The target is the probable chemoreceptor glutamine deamidase CheD from Acidobacteriaceae.

Target sequence: MADSDRSTSEIYVQPGESHLVEGPAILRTLLGSCVGITFLVPRLEIGALCHPMLPRCPADKVRTIDVHAGRRYVDFAIREMARRLDSHGATRVETIVKIFGGNDVLSVNSDACRPTVGMLNRDSAIRVLEEEGYSISASCLGRSTGMHLTFHTQTGEVLVRRLDTSGSLTPQKALPDIRRHGRTR

Starting minibinder sequence: MKATIIAMRGRKVVEFELEITEEEAYIAREGGEFSEGLKERLRRRLAKYFNGEVNVYVALEEERI

Computed backbone of the complex, before any changes:
């Protein structure tokens, strides 16, 4: 009975979503080339996680786009979340921001002269966070694999776990004496 | 050690942990035959629970940031 008043919200943040939660929460997501941006306002007990997918909202759409569609874009999602945090009385300096993902999960054989989607996303996020007056307190960007995030709003910790890659990009041949000894439980 | 399993279909997400050996973790890191075999077995076992094909991810090597 008493656990309902102390229960922690558990939310899985889908691609293109932004979630702001008051009170204790655990926010989770999976990142490939998308970025994940965590916002924590300890004084207000607010945590938020944005999972935009594309670096920039087209200029001809930015003024008319539906909020949910806009959250798919890095610049829109960050600016919109900043406004939501403003409405709760949060300041930029008190807001702890961390950024994740923007990974290069596609083949390294792509044209080296062109930026990857992951690079465009992480570069956009850094730029827009700076423009909005946030300092980035920690980052984990540009990995070669996807990542799983678990954001604990009570502690401010973000647990990052490496997703295994499919065999198509990480060759099993790099480990020729693979054994199955631990399968005999 | 433990692997975090993430199973998804649409908006449905289930996460749970499996105990694995260090050798299994090493092989999973490299994306080898074990990782694909584990995911295929999990897809089959979870398909009825999700009423269809499910995407399965294996997550390892927890870091605190």
């Amino acid at each position: 009975m008493a656990d309902s008043d102390r229960s922690t919200s558990e939310i899985y943040v889908q691609p293109g979503e932004s979630h702001l939660v008051e009170g204790p929460a655990i926010l989770r997501t999976l990142l490939g080339s998308c970025v994940g941006i965590t916002f924590l306002v300890p004084r207000l007990e607010i945590g938020a996680l944005c999972h935009p997918m594309l670096p920039r909202c087209p200029a001809d759409k930015v003024r008319t786009i539906d909020v949910h569609a806009g959250r798919r874009y890095v610049d829109f999602a960050i600016r919109e979340m900043a406004r939501r945090l403003d409405s709760h009385g949060a300041t930029r300096v008190e807001t702890i921001v961390k950024i994740f993902g923007g990974n290069d999960v596609l083949s390294v054989n792509s044209d080296a002269c062109r930026p990857t989607v992951g690079m465009l996303n992480r570069d956009s996020a850094i730029r827009v966070l700076e423009e909005e007056g946030y300092s980035i307190s920690a980052s984990c960007l540009g990995r070669s694999t996807g990542m799983h995030l678990t954001f604990h709003t009570q502690t401010g910790e973000v647990l990052v776990r490496r997703l295994d890659t499919s065999g198509s990009l990480t060759p099993q041949k790099a480990l020729p004496d693979i054994r199955r000894h631990g399968r005999t439980r | 050690m433990k692997a975090t399993i993430i199973a998804m279909r649409g908006r449905k997400v289930v996460e749970f942990e499996l105990e694995i050996t260090e050798e299994e973790a090493y092989i999973a890191r490299e994306g080898g035959e074990f990782s694909e075999g584990l995911k295929e077995r999990l897809r089959r076992r979870l398909a009825k629970y999700f009423n269809g094909e499910v995407n399965v991810y294996v997550a390892l090597e927890e870091e605190r940031i």

Every structure here is computed, and so is every verdict on whether an edit strengthens, weakens or preserves binding; nothing is measured.

Is the binder mutant F34W an improvement over the starting design? No, it is predicted to be on par. Neither aromatic side chain makes a steady contact with the target from this loop position, so the larger ring presumably has nothing to grip. The pose shifts, but the starting design remains the current lead.

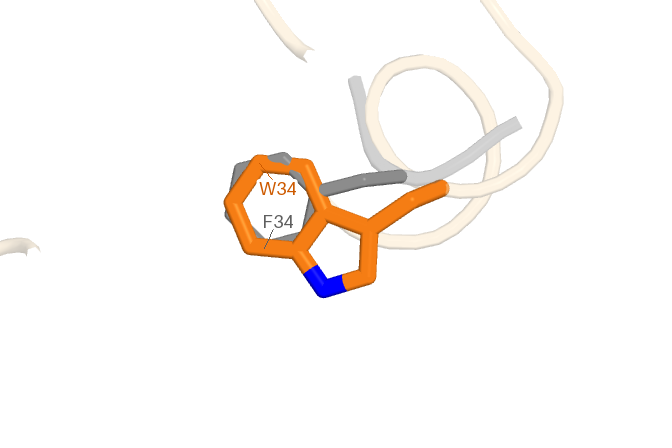
F34W, with the old binder laid onto the new pose and no target residue near enough to draw; close-ups show old side chains in gray, new ones in orange and target residues in blue. Each close-up shows one of several predicted models, with close polar atoms joined by dashes; the text counts only contacts that most of the models share.

If we make E19D, does binding suffer? No, it is expected to hold steady. E19, in the binder's second strand, has no stable partner. In a shifted pose, the backbone of D19 hydrogen-bonds to target K173, while binder R29 loses its backbone hydrogen bond to target R162. The exchange may simply balance out, and the edit is not kept.

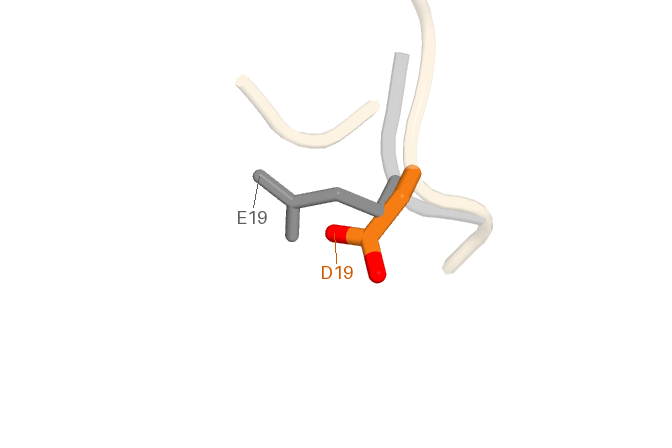
E19D, with the old binder laid onto the new pose and no target residue near enough to draw.

Should we expect E15D with I65L to leave binding intact, or change it? The prediction is a large change for the worse. In the current lead, E15 in the second strand forms a salt bridge with target R28, and both hydrogen-bonds to and rests against H148. I65 ends the fourth strand, lying against target F100 and V160 while its backbone bonds to K98 and V158. The mutant has no reliable pose. Aspartate may be too short, or leucine the wrong shape, but we cannot separate the edits. Both are dropped.

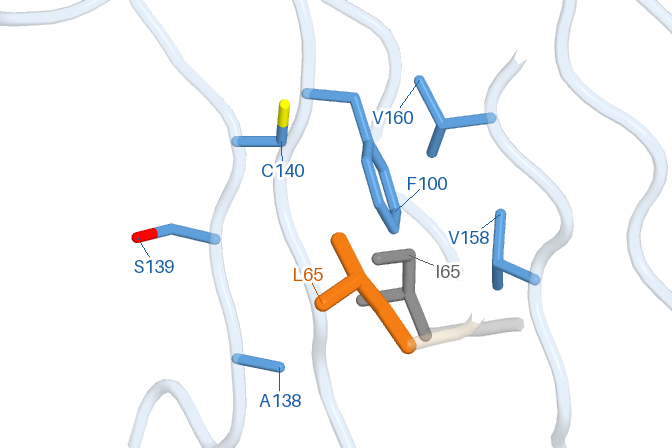
I65L, with target F100, A138, S139, C140, V158 and V160.

Is E23F with F34A favourable or unfavourable for binding? Neither; it looks neutral in the model. Position 23 in the first helix and position 34 in the loop make no lasting target contact before or after, although the pose moves. Adding a ring at one and removing a ring at the other seems to matter little, and the current lead stays.

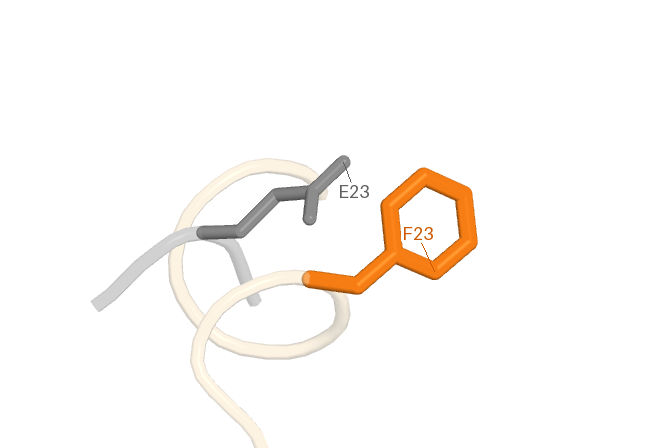
E23F, with the old binder laid onto the new pose and no target residue near enough to draw.

Is E23W harmful or helpful to the complex? Neither; it is computed to be roughly neutral. Tryptophan finds no steady partner here, just as glutamate and phenylalanine find none. The pose shifts and binder M8 loses its packing against target Y12, at no evident cost. A large hydrophobic group probably needs a surface to bury itself against, and this one is not retained.

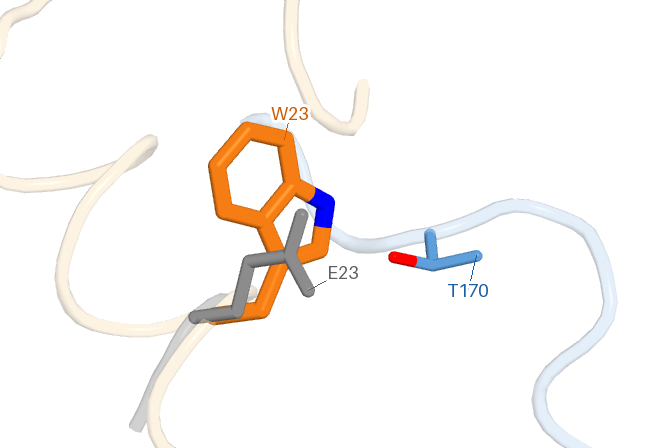
E23W near target T170, with the old binder laid onto the new pose.

Does M8K with I27L improve affinity? No, predicted affinity drops. Like M8, K8 in the first strand lies against target Y12, and it adds a hydrogen bond to Q14. In the first helix, I27 has no steady contact, whereas L27 grazes target S166, G167 and S168.

The shifted binder gains contacts from I20, E24 and S35 to the target's G167 to T170 stretch, but loses the salt bridge from its K39 to target D164. That loss may outweigh the gains, though neither edit can be blamed alone. Both are set aside.

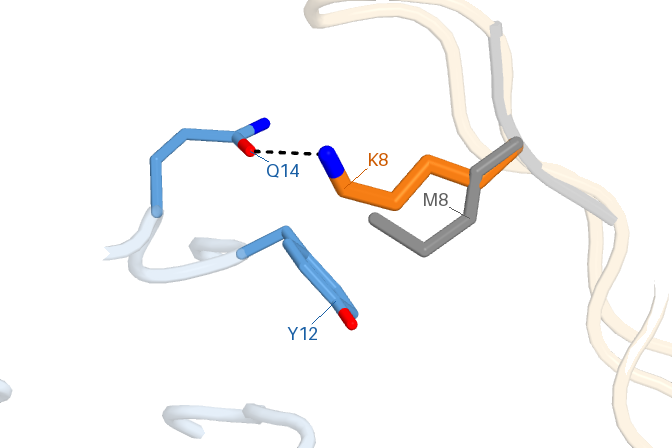
M8K with target Y12 and Q14, the old binder laid onto the new pose.

Is the M8F and R29K mutant an improvement over the current lead? No, the model puts them level. F8 gives up methionine's contact with target Y12. K29, in the first helix, keeps the hydrogen bond to target R162, which makes sense because that bond uses the binder's backbone. As the pose adjusts, binder E15 gains a hydrogen bond to Y12 and S35 loses its bond to target D164. Neither edit goes forward.

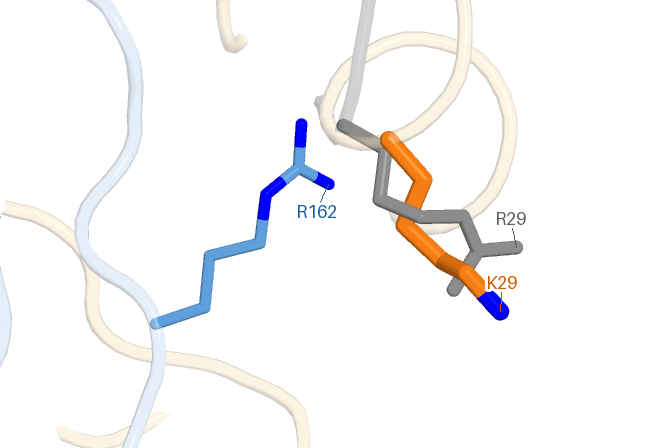
R29K with target R162, the old binder laid onto the new pose.

If we make E63P, does binding suffer? Yes, it is predicted to suffer badly. E63, in the fourth strand, forms a salt bridge with target R143 and pairs its backbone with V160. Proline has neither the charge nor a backbone NH, and it fits poorly in a strand. The mutant yields no trustworthy pose, plausibly because both interactions are undermined at once. We keep E63.

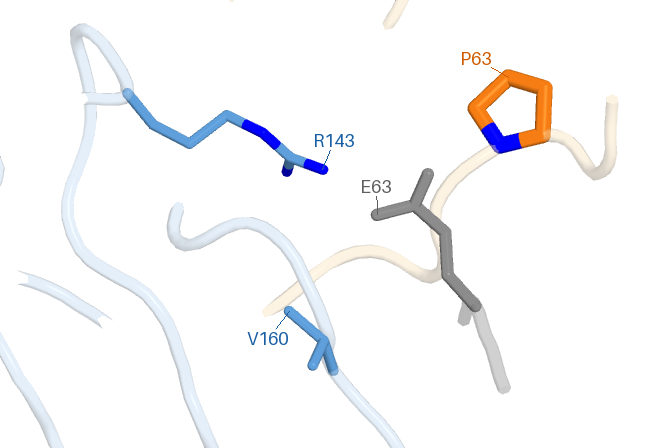
E63P with target R143 and V160, the mutant laid onto the earlier design's pose.

Should we expect S35K to leave binding intact, or change it? The model says it changes for the worse. The small loop residue S35 hydrogen-bonds to target D164. Lysine might seem a natural partner for that aspartate, but it only brushes S166, G167 and S168. The pose shifts, binder F16 and L18 pick up packing around target P176, and the K39 salt bridge to D164 disappears. Losing these links to D164 may explain the decline, and the edit is dropped.

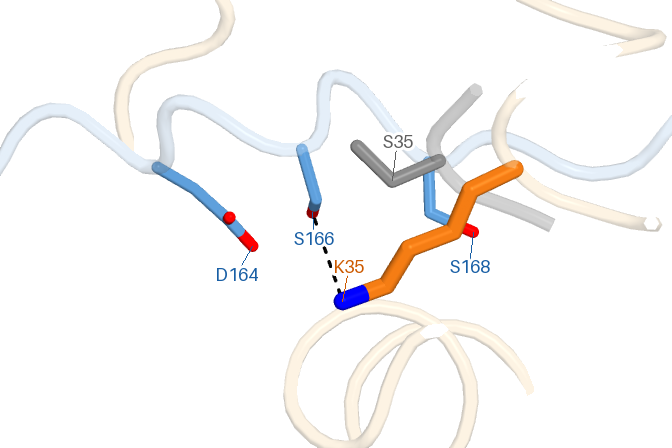
S35K with target D164, S166 and S168, the old binder laid onto the new pose.

Is T21S favourable or unfavourable? Neither; its predicted effect is neutral. Removing a methyl group leaves this loop position as it was, without a steady target contact. Binder E61 gains a salt bridge with target R162 in the shifted pose, but that brings no clear advantage, and the current lead stands.

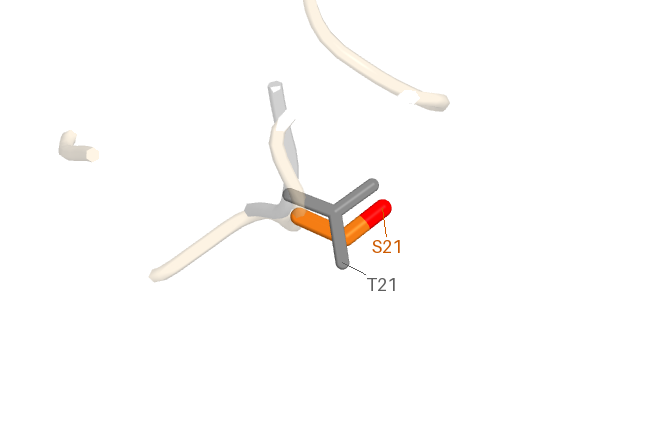
T21S, with the old binder laid onto the new pose and no target residue near enough to draw.

Is E19M with E62W harmful or helpful? Very harmful, according to the prediction. E19 has no steady partner, but E62 in the fourth strand lies against target L159 and R161 and forms a salt bridge with the latter. No dependable pose emerges for the mutant. A bulky, uncharged tryptophan at 62 is the likelier culprit, although methionine's part is not tested separately. Both edits are discarded.

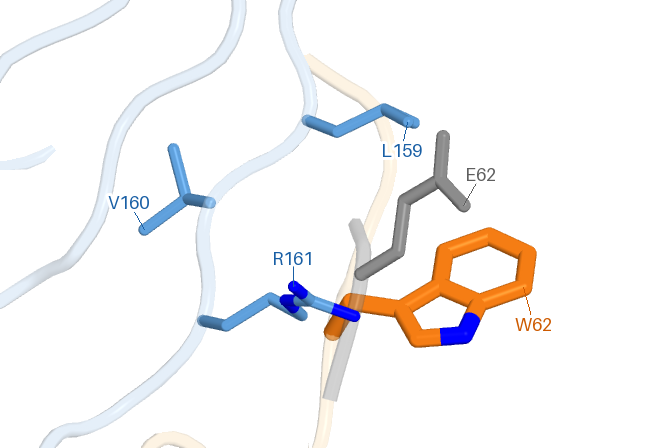
E62W with target L159, V160 and R161.

Does I27A with E62Q improve affinity? No, computed affinity is steady. Position 27 has no lasting contact either way. Q62 keeps the packing on target L159 and R161 and replaces the salt bridge with a hydrogen bond, while the shifted pose loses binder R29's backbone bond to target R162. This suggests that size and polarity matter more than charge at 62. The current lead is unchanged.

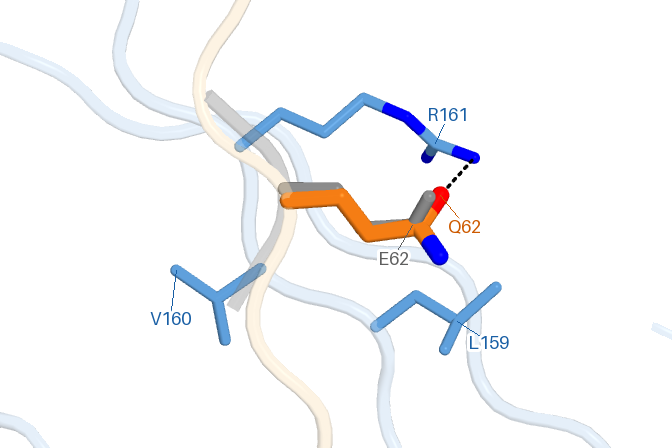
E62Q with target L159, V160 and R161, the old binder laid onto the new pose.

Is the L46I and N51S mutant an improvement over the current lead? Yes, it is a predicted improvement. Neither original residue has a steady target contact. Now I46, in the second helix, nestles against target L169 and P171, and S51, in the following loop, lightly touches P171.

The pose shifts so that binder A28 and G32 engage target T165. Binder T4 trades its hydrogen bond to target R161 for packing, M8 leaves Y12, and S35 releases D164. The new hydrophobic contact is a plausible source of the gain, but the edits share the credit. This mutant becomes the current lead.

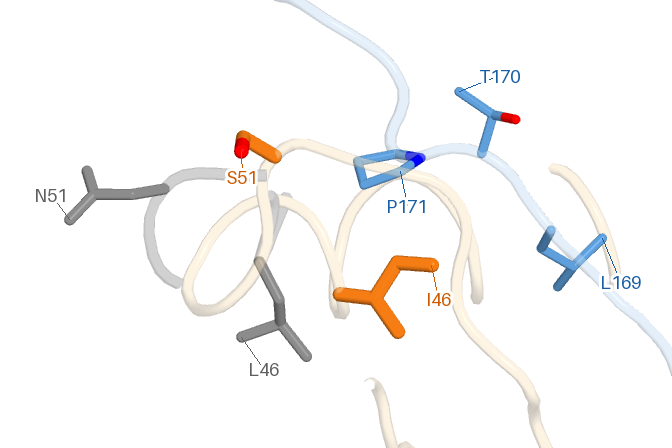
L46I and N51S with target L169, T170 and P171.

If we now make A59I, does binding suffer? Yes, the predicted loss is large. Both residues lie against target R161 from the third strand. Binder E15 gains a salt bridge to R161 and I65 gains packing on target C140 and V160, while R11 loses its salt bridge to target E17 and Y57 leaves target L30. These exchanges do not readily explain so large a drop; perhaps the branched side chain crowds a site suited to alanine. We keep A59.

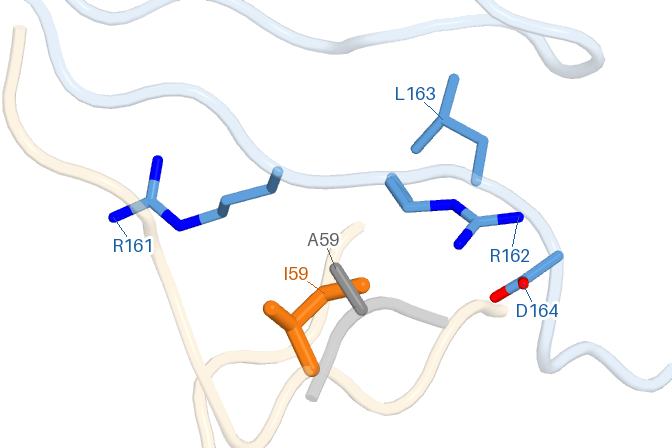
A59I with target R161, R162, L163 and D164.

Should we expect M8R to leave binding intact, or change it? The prediction is a change for the better. In the current lead, M8 rests on target L30. Arginine instead hydrogen-bonds to Q14, which suits its long, polar side chain. Yet lysine also reaches Q14 and fares worse, alongside I27L in an earlier design, so that bond is no guarantee of a gain. R8 joins the current lead.

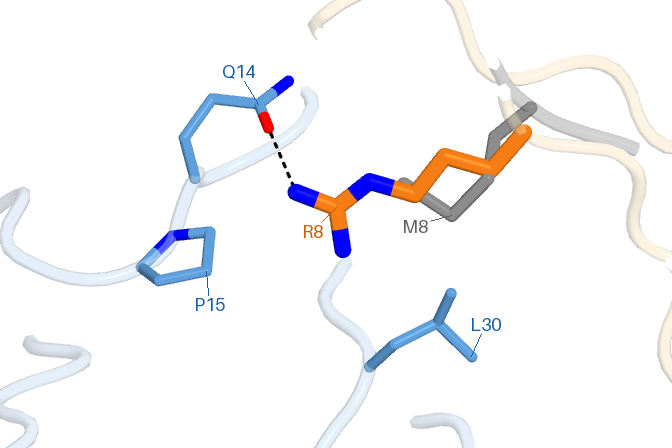
M8R with target Q14, P15 and L30.

Is V13E favourable or unfavourable? Favourable, in the model. V13, in the second strand, lies against target Y12. Glutamate keeps that contact and extends to H148, adding packing and a hydrogen bond that valine's side chain cannot make.

Nearby, binder R8 exchanges its bond to target Q14 for packing on Y12, R11 trades a bond to Q14 for one to Y12's backbone, E15 forms a salt bridge with R161, and I6 leaves L30. The gain probably reflects both the new H148 contact and this rearrangement. The edit is kept.

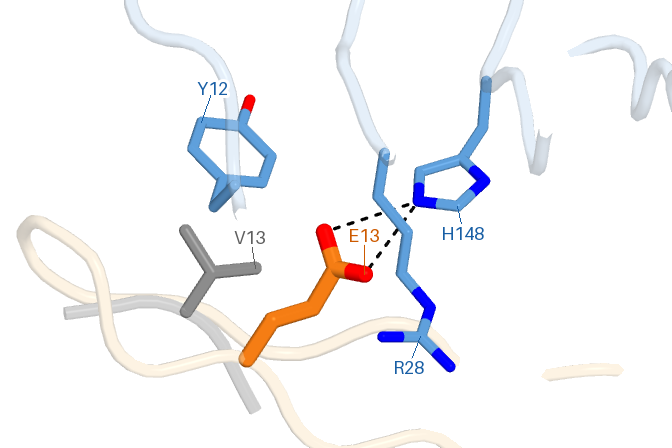
V13E with target Y12, R28 and H148.

The best design overall carries M8R, V13E, L46I and N51S. It is predicted to bind far better than the start, with a confidently modelled interface.

Final sequence: MKATIIARRGRKEVEFELEITEEEAYIAREGGEFSEGLKERLRRRIAKYFSGEVNVYVALEEERI

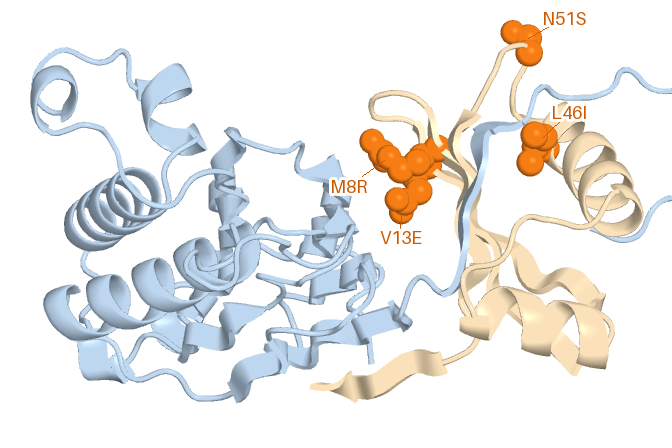
The final complex, with the target in pale blue, the binder in pale orange and side chains that differ from the start as orange spheres.

What, then, does this target want from a binder? The predictions favor extended backbone pairing, with binder 61, 63 and 65 along target R162, V160 and V158, and binder 54, 56 and 58 along the D164 to L169 stretch. Complementary charges accompany it: binder E15 and E62 meet target R161, E61 meets R162, E63 meets R143, and R64 meets E157. Glutamine appears acceptable at 62.

They also favor hydrophobic side chains where there is a surface to cover, with binder I65 on target F100, Y57 on L30 and L163, and F34, L42 and I46 around L169. Near target Y12, long polar side chains do well: arginine at 8, arginine at 11 reaching E17, and glutamate at 13 reaching H148.

The predictions argue against proline at 63, isoleucine in place of the small alanine at 59, and lysine at 35. Tryptophan at 62, aspartate at 15 and leucine at 65 are suspect too, though each appears only in a double mutant. Extra bulk that finds no partner, as at 23, brings no predicted benefit.